Substitutions in a nanobody against a RelE/ParE family toxin

We start with a 120-residue nanobody, modelled against a mostly helical patch of a type II toxin-antitoxin system RelE/ParE family toxin from Actinomycetes. Every structure and binding outcome here is a computer prediction, with nothing measured.

Target: MHDVVYFRRPDSGVMPGRDYLKTLPTKVRATMVACLMAVAEAPPKRFAGGGYWEAMHGEMTGWFEVRVDGKDRMHHRLFCRLDYEAKGHDKPLLVVIAGMSKPFRTRFATSDYASVRELGEEYYAQNPRSIG

Starting design: QVQLVESGGGLVQAGGSLRLSCAASGSDFIIVVAGWYRQAPGKQREVVATSGYGGITDYADSVKGRFTISRDNDKNTVDLQMNNLKPEDTADYYCRAHVLTPDLDLDDYWGQGTQVTVSS

Structure prediction before any mutation:
């Protein structure tokens, strides 16, 4: 069982993943949060239906994403890490790092993914972790 | 605060049908996961049906094919259609919801319950 947490940038106090969730349409936000709850409680086989939670590959190896497509014709993505080494936590963490949306039939730029990875590096740069 | 109020319970003959309804009221919340639970006298409370993310539903084996859970997120209701009722379905039925506040806090609420009695 994991605890769901949000990365908080140490210098600014900004929580990119949490702030992103607050921008989403109501149904999309609820679906993403429900998926995070399910992942945290029941490992991947329990909710392998529908593709809402996926391991990422390539330059994003080690990352996970919550995938929700809305009636707004947008792909919504929440980028997460699983952290087993966070000091001061008895349970492993499901860490929400960032999120972004794109119109159907488009791709995120390579620089978009690089920005997500930079936020991830910032999260791992300190222990105890910076969490909001 | 959020309040869950169940309705639709009562006495019904075996083979009959009932529809339970759970209305969630309060300020500024979203139902994320909701479900129906039941507790028969002398037994532990058990899950009957859940409605989760992506519209995924899950049912106890004993009610599959007979019960249908549905949600109306605009009205904040969670209904349980119970068909082909059996005496073994006699229990207090409880609504449960996990709700999301604007601050992204997850709160867990239970209703007070509604009694269902199925006579043979």
């Amino acid at each position: 069982m994991h605890d769901v947490v949000y990365f908080r940038r140490p210098d600014s106090g900004v929580m990119p993943g949490r702030d992103y969730l607050k921008t989403l349409p109501t149904k999309v936000r609820a679906t993403m949060v429900a998926c995070l709850m399910a992942v945290a409680e029941a490992p991947p086989k329990r909710f392998a239906g529908g593709g809402y939670w996926e391991a990422m590959h390539g330059e994003m190896t080690g990352w996970f994403e919550v995938r929700v497509d809305g009636k707004d014709r947008m792909h919504h993505r929440l980028f997460c890490r699983l952290d087993y080494e966070a000091k001061g936590h008895d349970k492993p963490l499901l860490v929400v790092i960032a999120g972004m949306s794109k119109p159907f039939r488009t791709r995120f730029a390579t620089s978009d993914y690089a920005s997500v990875r930079e936020l991830g590096e910032e999260y791992y740069a300190q222990n105890p972790r910076s969490i909001g | 605060q959020v309040q869950l109020v169940e309705s639709g319970g009562g006495l019904v003959q075996a083979g009959g049908s009932l529809r339970l309804s759970c209305a969630a009221s309060g300020s500024d919340f979203i139902i994320v996961v909701a479900g129906w639970y039941r507790q028969a006298p002398g037994k532990q409370r058990e899950v009957v049906a859940t409605s989760g993310y992506g519209g995924i539903t899950d049912y106890a084996d004993s009610v599959k094919g007979r019960f249908t859970i549905s949600r109306d997120n605009d009205k904040n209701t969670v209904d349980l259609q119970m068909n082909n009722l059996k005496p073994e379905d006699t229990a207090d039925y409880y609504c449960r919801a996990h709700v999301l506040t604007p601050d992204l806090d997850l709160d867990d609420y239970w209703g007070q319950g509604t009694q269902v009695t199925v006579s043979s």

Numbering runs sequentially along each chain, with no antibody scheme. In CDR1, I30 meets target T26, V32 covers target A30, V33 and A34, and binder V33 touches target M37. CDR2's Y53 lies against target A34, C35, A38, F47 and Y52. In CDR3, H98, L100 and L106 together cover target R29, V33 and M37, D103 makes a backbone hydrogen bond to target R18, and L104 nestles among target R18, L21, K22 and R29. Each mutant is built from and compared with the best design so far, the reference.

What verdict would you give V99T? Strongly favourable: predicted binding rises greatly, and this becomes the reference. Neither side chain at this CDR3 position steadily touches the target, but binder I30 gains target A30, and binder D103 forms a salt bridge with target K22. Threonine, valine's polar lookalike, may act indirectly by adjusting the loop.

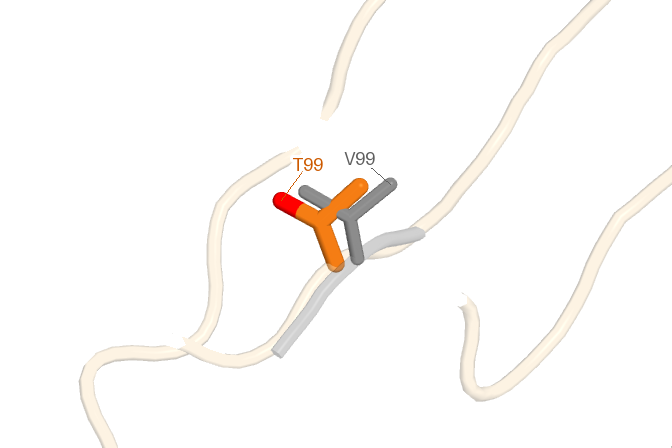
V99T, with no target residue near enough to draw; close-ups show old side chains in gray, new ones in orange and target residues in blue. Each close-up shows one of several predicted models, with close polar atoms joined by dashes; some don't hold up in repeat predictions, and the text doesn't count them.

How does Y53F+L104G change binding? It severely erodes predicted binding, and no reliable pose emerges. Binder position 53 loses only a hydroxyl, while 104 loses the whole side chain that met target L21 and its neighbours. The latter looks costlier, but we cannot separate them.

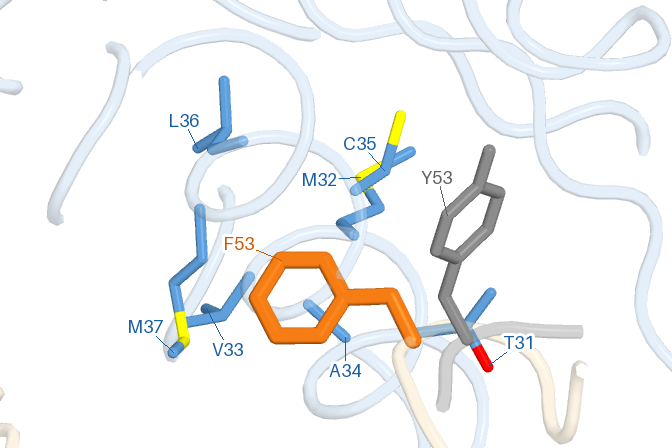
Y53F laid onto the reference's pose, beside target T31 through M37.

Would you keep or cut I30V+T57P+T99V? Cut; modelled binding is far worse. Binder V30 still meets target T26 and A30, and positions 57 and 99 stay off the interface. Contacts with target T31 and A34 are lost, along with the K22 salt bridge. Undoing T99 is a plausible cause, though the CDR2 proline may contribute.

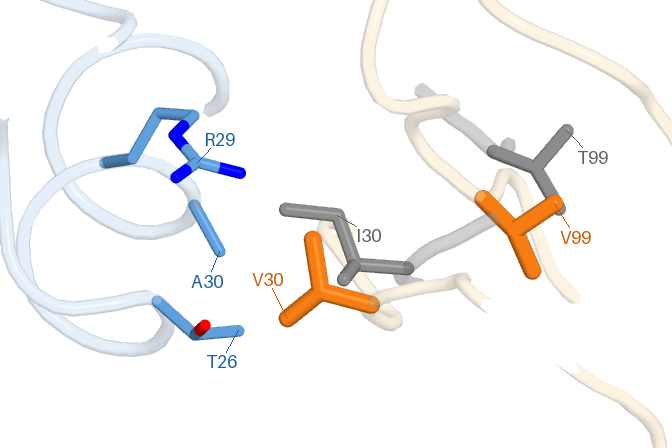
I30V and T99V, with target T26, R29 and A30.

Up, down or flat for I30V+L104M? Up, in the prediction, and both substitutions enter the reference. Each position keeps its partners, while binder V32 shifts from target A30 to A34. Flexible methionine may fit better between target L21 and the hydrocarbon stems of R18, K22 and R29, but neither substitution can claim the gain alone.

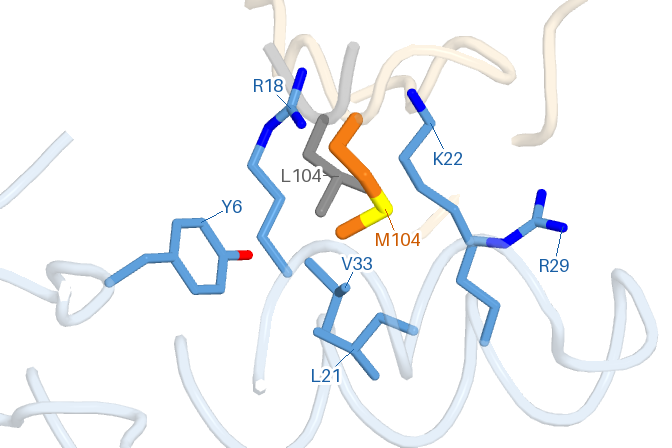
L104M among target R18, L21, K22 and R29.

How would you judge A34G+G52P+D58T? Favourable; computed binding rises, and all three carry forward. Binder positions 34 and 58 make no steady contact before or after, and P52 only grazes target A34. Binder Y53, however, leaves target A34 and now lies along K27, A30 and T31. Glycine loosens a backbone and proline restricts it, so reshaped loops may be responsible.

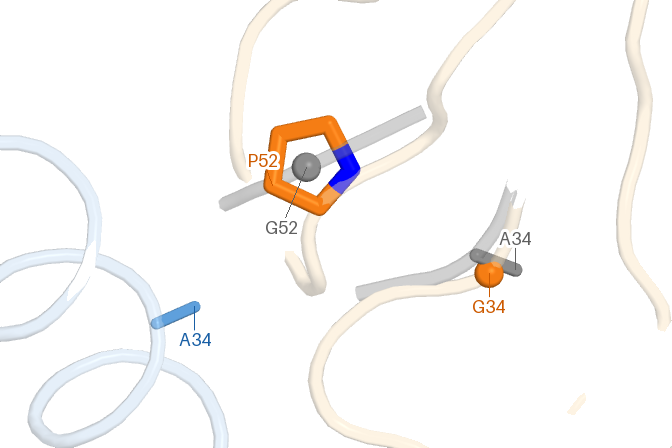
Binder G52P and A34G, with target A34.

What does V32L+Y53L do to binding? It sharply weakens it in the model. Binder L32 retains target A30 and V33, but position 53 loses target K27 and T31, and binder V33 loses target M37. The longer side chain at 32 may hold the loops away from the helix.

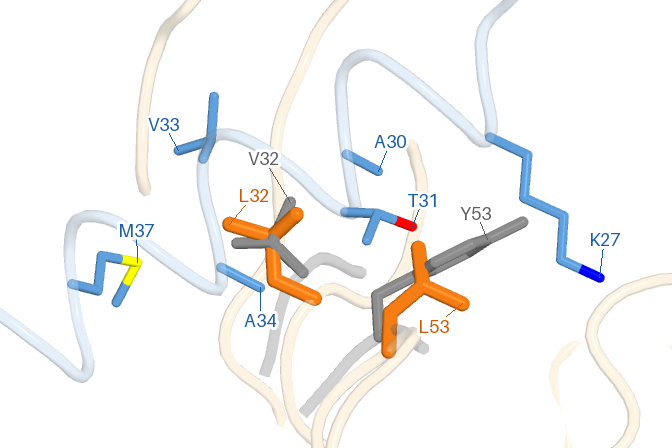
V32L and Y53L, with target K27, A30, T31 and V33.

What is your call on Y53L alone? Cut; predicted binding worsens. Leucine keeps target K27 and A30 but misses T31, which tyrosine reaches. The loss is milder than with V32L included, suggesting that L32 carries its own cost.

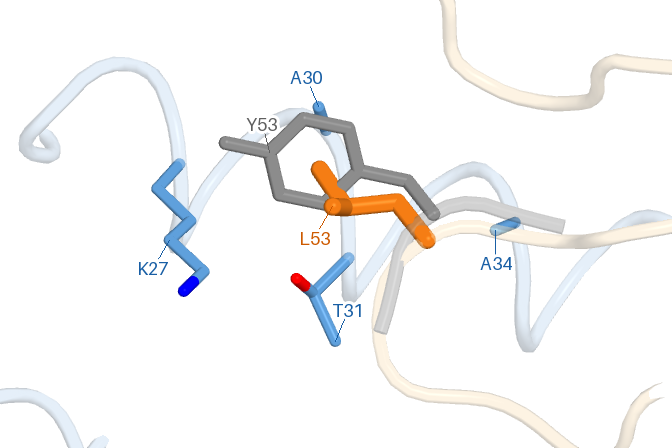
Y53L beside target K27, A30 and T31.

Which way does Y53W move binding? Down, as computed. Tryptophan touches the same three target residues as tyrosine, while binder V30 loses target A30. Perhaps the larger ring nudges CDR1 aside.

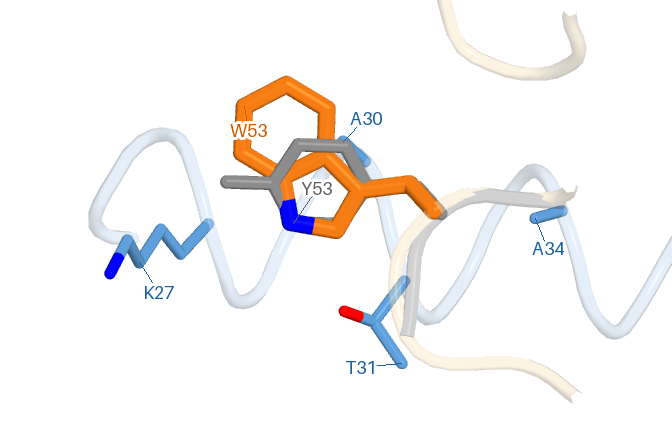
Y53W beside target K27, A30 and T31.

What verdict does V32W+Y53T earn? Strongly unfavourable; predicted binding falls far, leaving no trustworthy pose to inspect. Tryptophan may crowd target A30 and V33 where valine fits, and threonine may be too short to replace tyrosine.

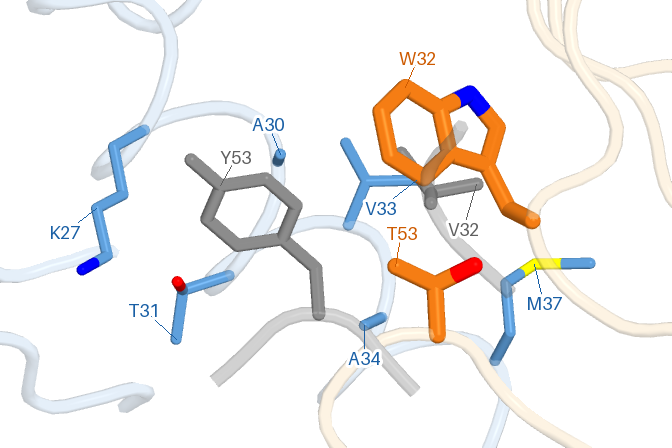
V32W and Y53T, with target K27, A30, T31 and V33.

How does V32I+V33S affect binding? It erodes modelled binding. Binder I32 adds target M37 to valine's contacts, but binder S33 lets go of it. A small polar serine is probably a poor partner for that greasy methionine, although the extra bulk at 32 may also hurt.

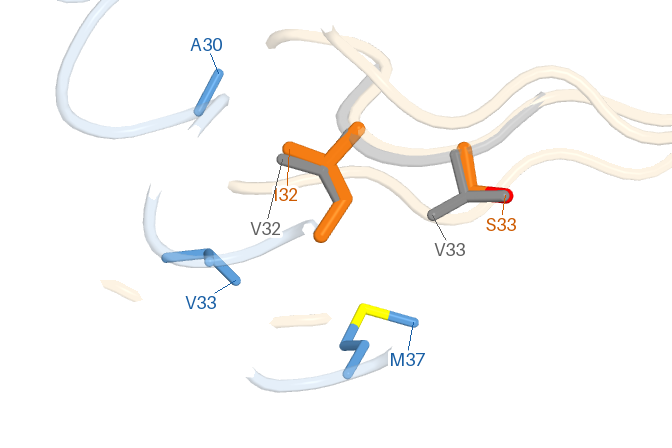
Binder V32I and V33S, with target A30, V33 and M37.

Keep, cut or indifferent on Y53H+D103E? Indifferent; predicted binding is about level, and the reference stays. Histidine preserves contact with target K27 and A30 and hydrogen-bonds to T31. The longer glutamate keeps the backbone bond to target R18 and adds a salt bridge to K22. New polar contacts need not bring a net gain.

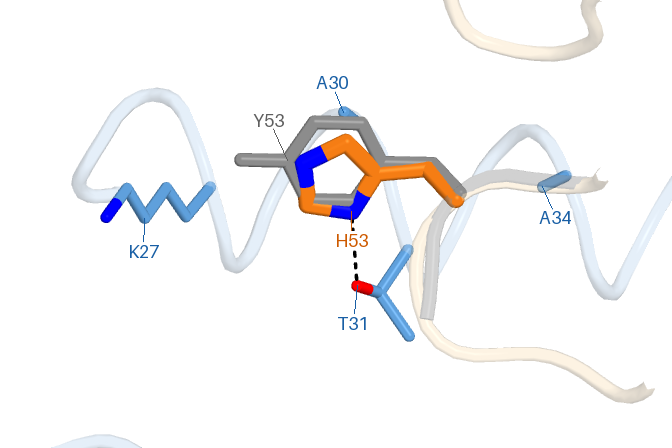
Y53H beside target K27, A30 and T31.

Does V32Y+Y53F+H98F send binding up, down or nowhere? Far down, by prediction, with no dependable pose. Binder position 32 again carries a large ring where valine met target A30 and V33. Crowding is plausible, but we cannot clear the phenylalanines, one replacing tyrosine and the other the histidine beside target M37.

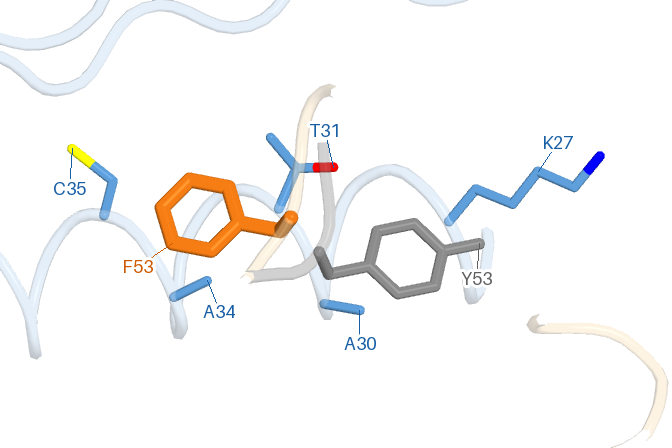
Y53F laid onto the reference's pose, with target K27, A30, T31 and A34.

How would you rate P102G+D103E+L106F? Very unfavourable; computed binding drops steeply. Binder F106 extends from target M37 to V4, Y6 and V33, and binder E103 forms salt bridges with target R18 and K22. Yet binder V30 loses target T26 and A30, and G102 only brushes target K22, where proline also brushed R29. CDR3 may be gaining contacts at CDR1's expense, or suffering without proline's stiffness.

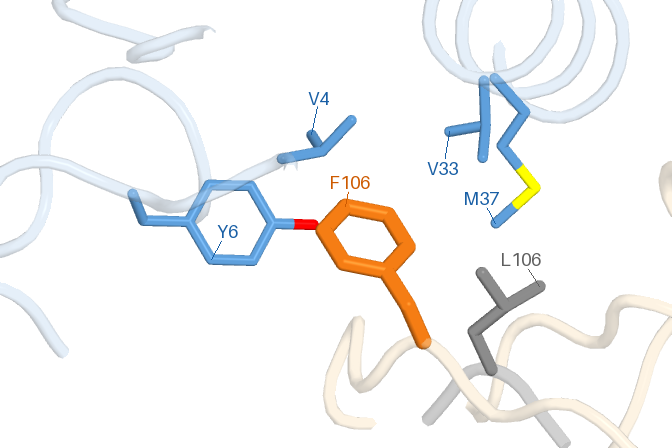
L106F among target V4, Y6, V33 and M37.

What happens to binding with V32I+T58D+M104L? It is predicted to weaken. Binder I32 again adds target M37, position 58 remains out of contact, and L104 keeps methionine's partners. Binder V30 loses both its target contacts, though we cannot assign that to one substitution.

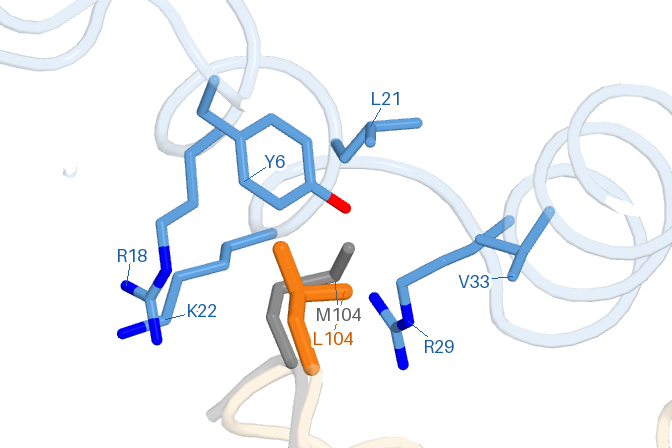
M104L among target R18, L21, K22 and R29.

Would you keep Y53D+D103E+L106I? Cut it; expected binding is much worse. Binder D53 retains only target A30, E103 loses its hydrogen bond to target R18, and V30 comes away from the helix. Binder I106 adds target V33 and binder R96 forms a salt bridge with target E41, apparently without compensating. Short, charged aspartate seems a poor stand-in for a ring.

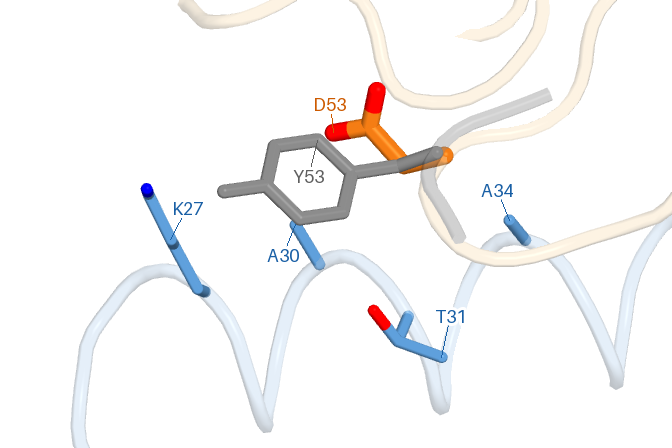
Y53D beside target K27, A30 and T31.

Up, down or flat for H98Y? Flat, in the model, so the reference is unchanged. Both rings rest against target M37, suggesting that this CDR3 position accepts either.

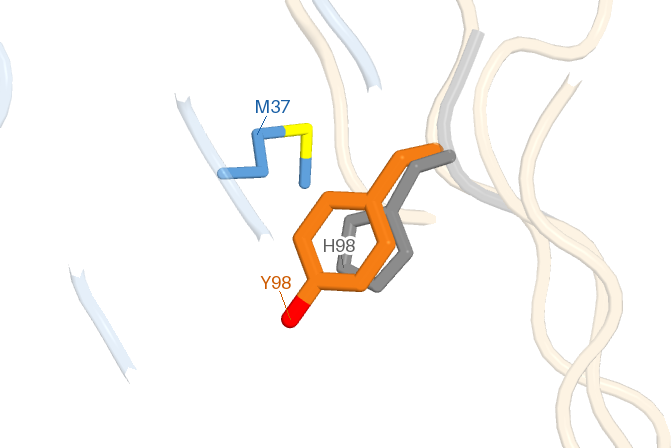
H98Y beside target M37.

What is your verdict on D107Y? Neutral; predicted binding hardly moves, and D107 stays. Neither side chain at this CDR3 position steadily touches the target, which may be why so large a chemical change matters so little.

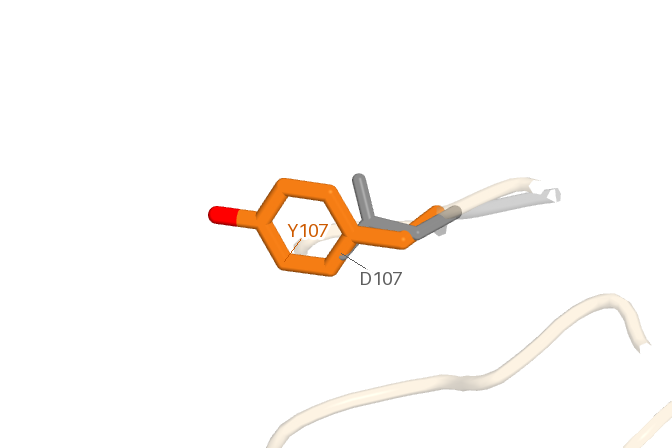
D107Y, with no target residue near enough to draw.

How does Y53K+L106I alter binding? It greatly erodes computed binding. Binder position 53 loses target K27 and T31, and binder V30 loses target T26 and A30. Binder I106 again gains target V33, and binder R96 pairs with target E41. Lysine might be repelled by target K27, but aspartate gave a similar picture, pointing instead to the missing ring or the shared L106I.

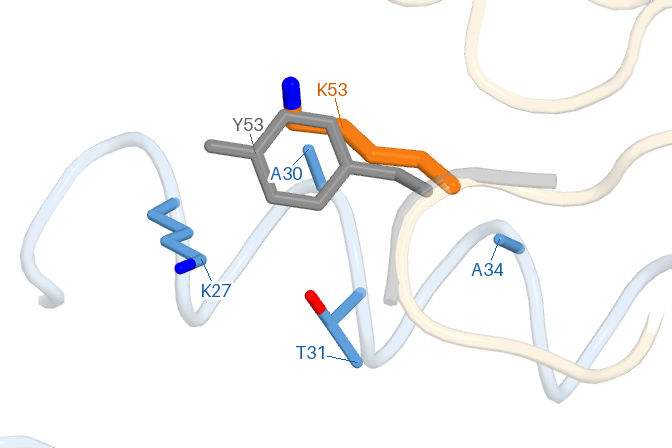
Y53K beside target K27, A30 and T31.

The best design overall is therefore I30V+A34G+G52P+D58T+V99T+L104M. It is predicted to bind far better than the start, through a confidently modelled interface that includes a backbone hydrogen bond from binder G54 to target Y52.

Final design: QVQLVESGGGLVQAGGSLRLSCAASGSDFVIVVGGWYRQAPGKQREVVATSPYGGITTYADSVKGRFTISRDNDKNTVDLQMNNLKPEDTADYYCRAHTLTPDMDLDDYWGQGTQVTVSS

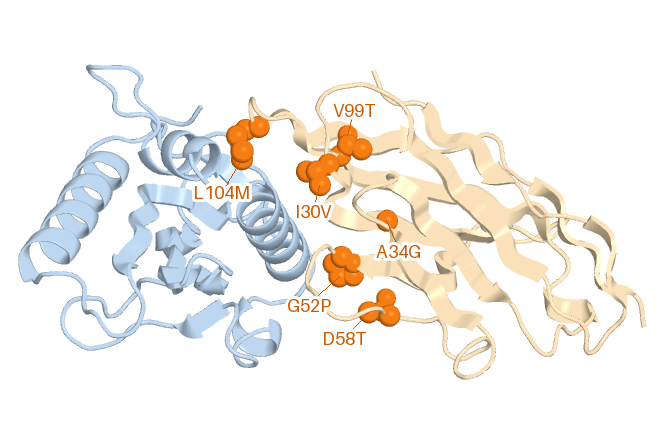
The whole final complex, with the target pale blue, the binder pale orange and side chains that differ from the start as orange spheres.

So what does this target want? The predictions favour compact hydrophobic side chains along its helix from T26 to M37: valines at binder positions 30, 32 and 33, and leucines at 100 and 106. They favour tyrosine at binder 53 across target K27, A30 and T31, with histidine tolerated alongside D103E, and histidine or tyrosine at binder 98 against target M37. Around target R18, L21 and K22, they favour binder D103's backbone hydrogen bond and a flexible hydrophobic residue at 104. Behind the interface they favour binder T99, and G34, P52 and T58 as a group.

They argue against enlarging binder 32, putting leucine or tryptophan at 53, and adding contacts elsewhere while V30 loses its hold. Less certainly, since these come only in combinations, they discourage a charge at 53, serine at 33, glycine at 102 or 104, and phenylalanine or isoleucine at 106.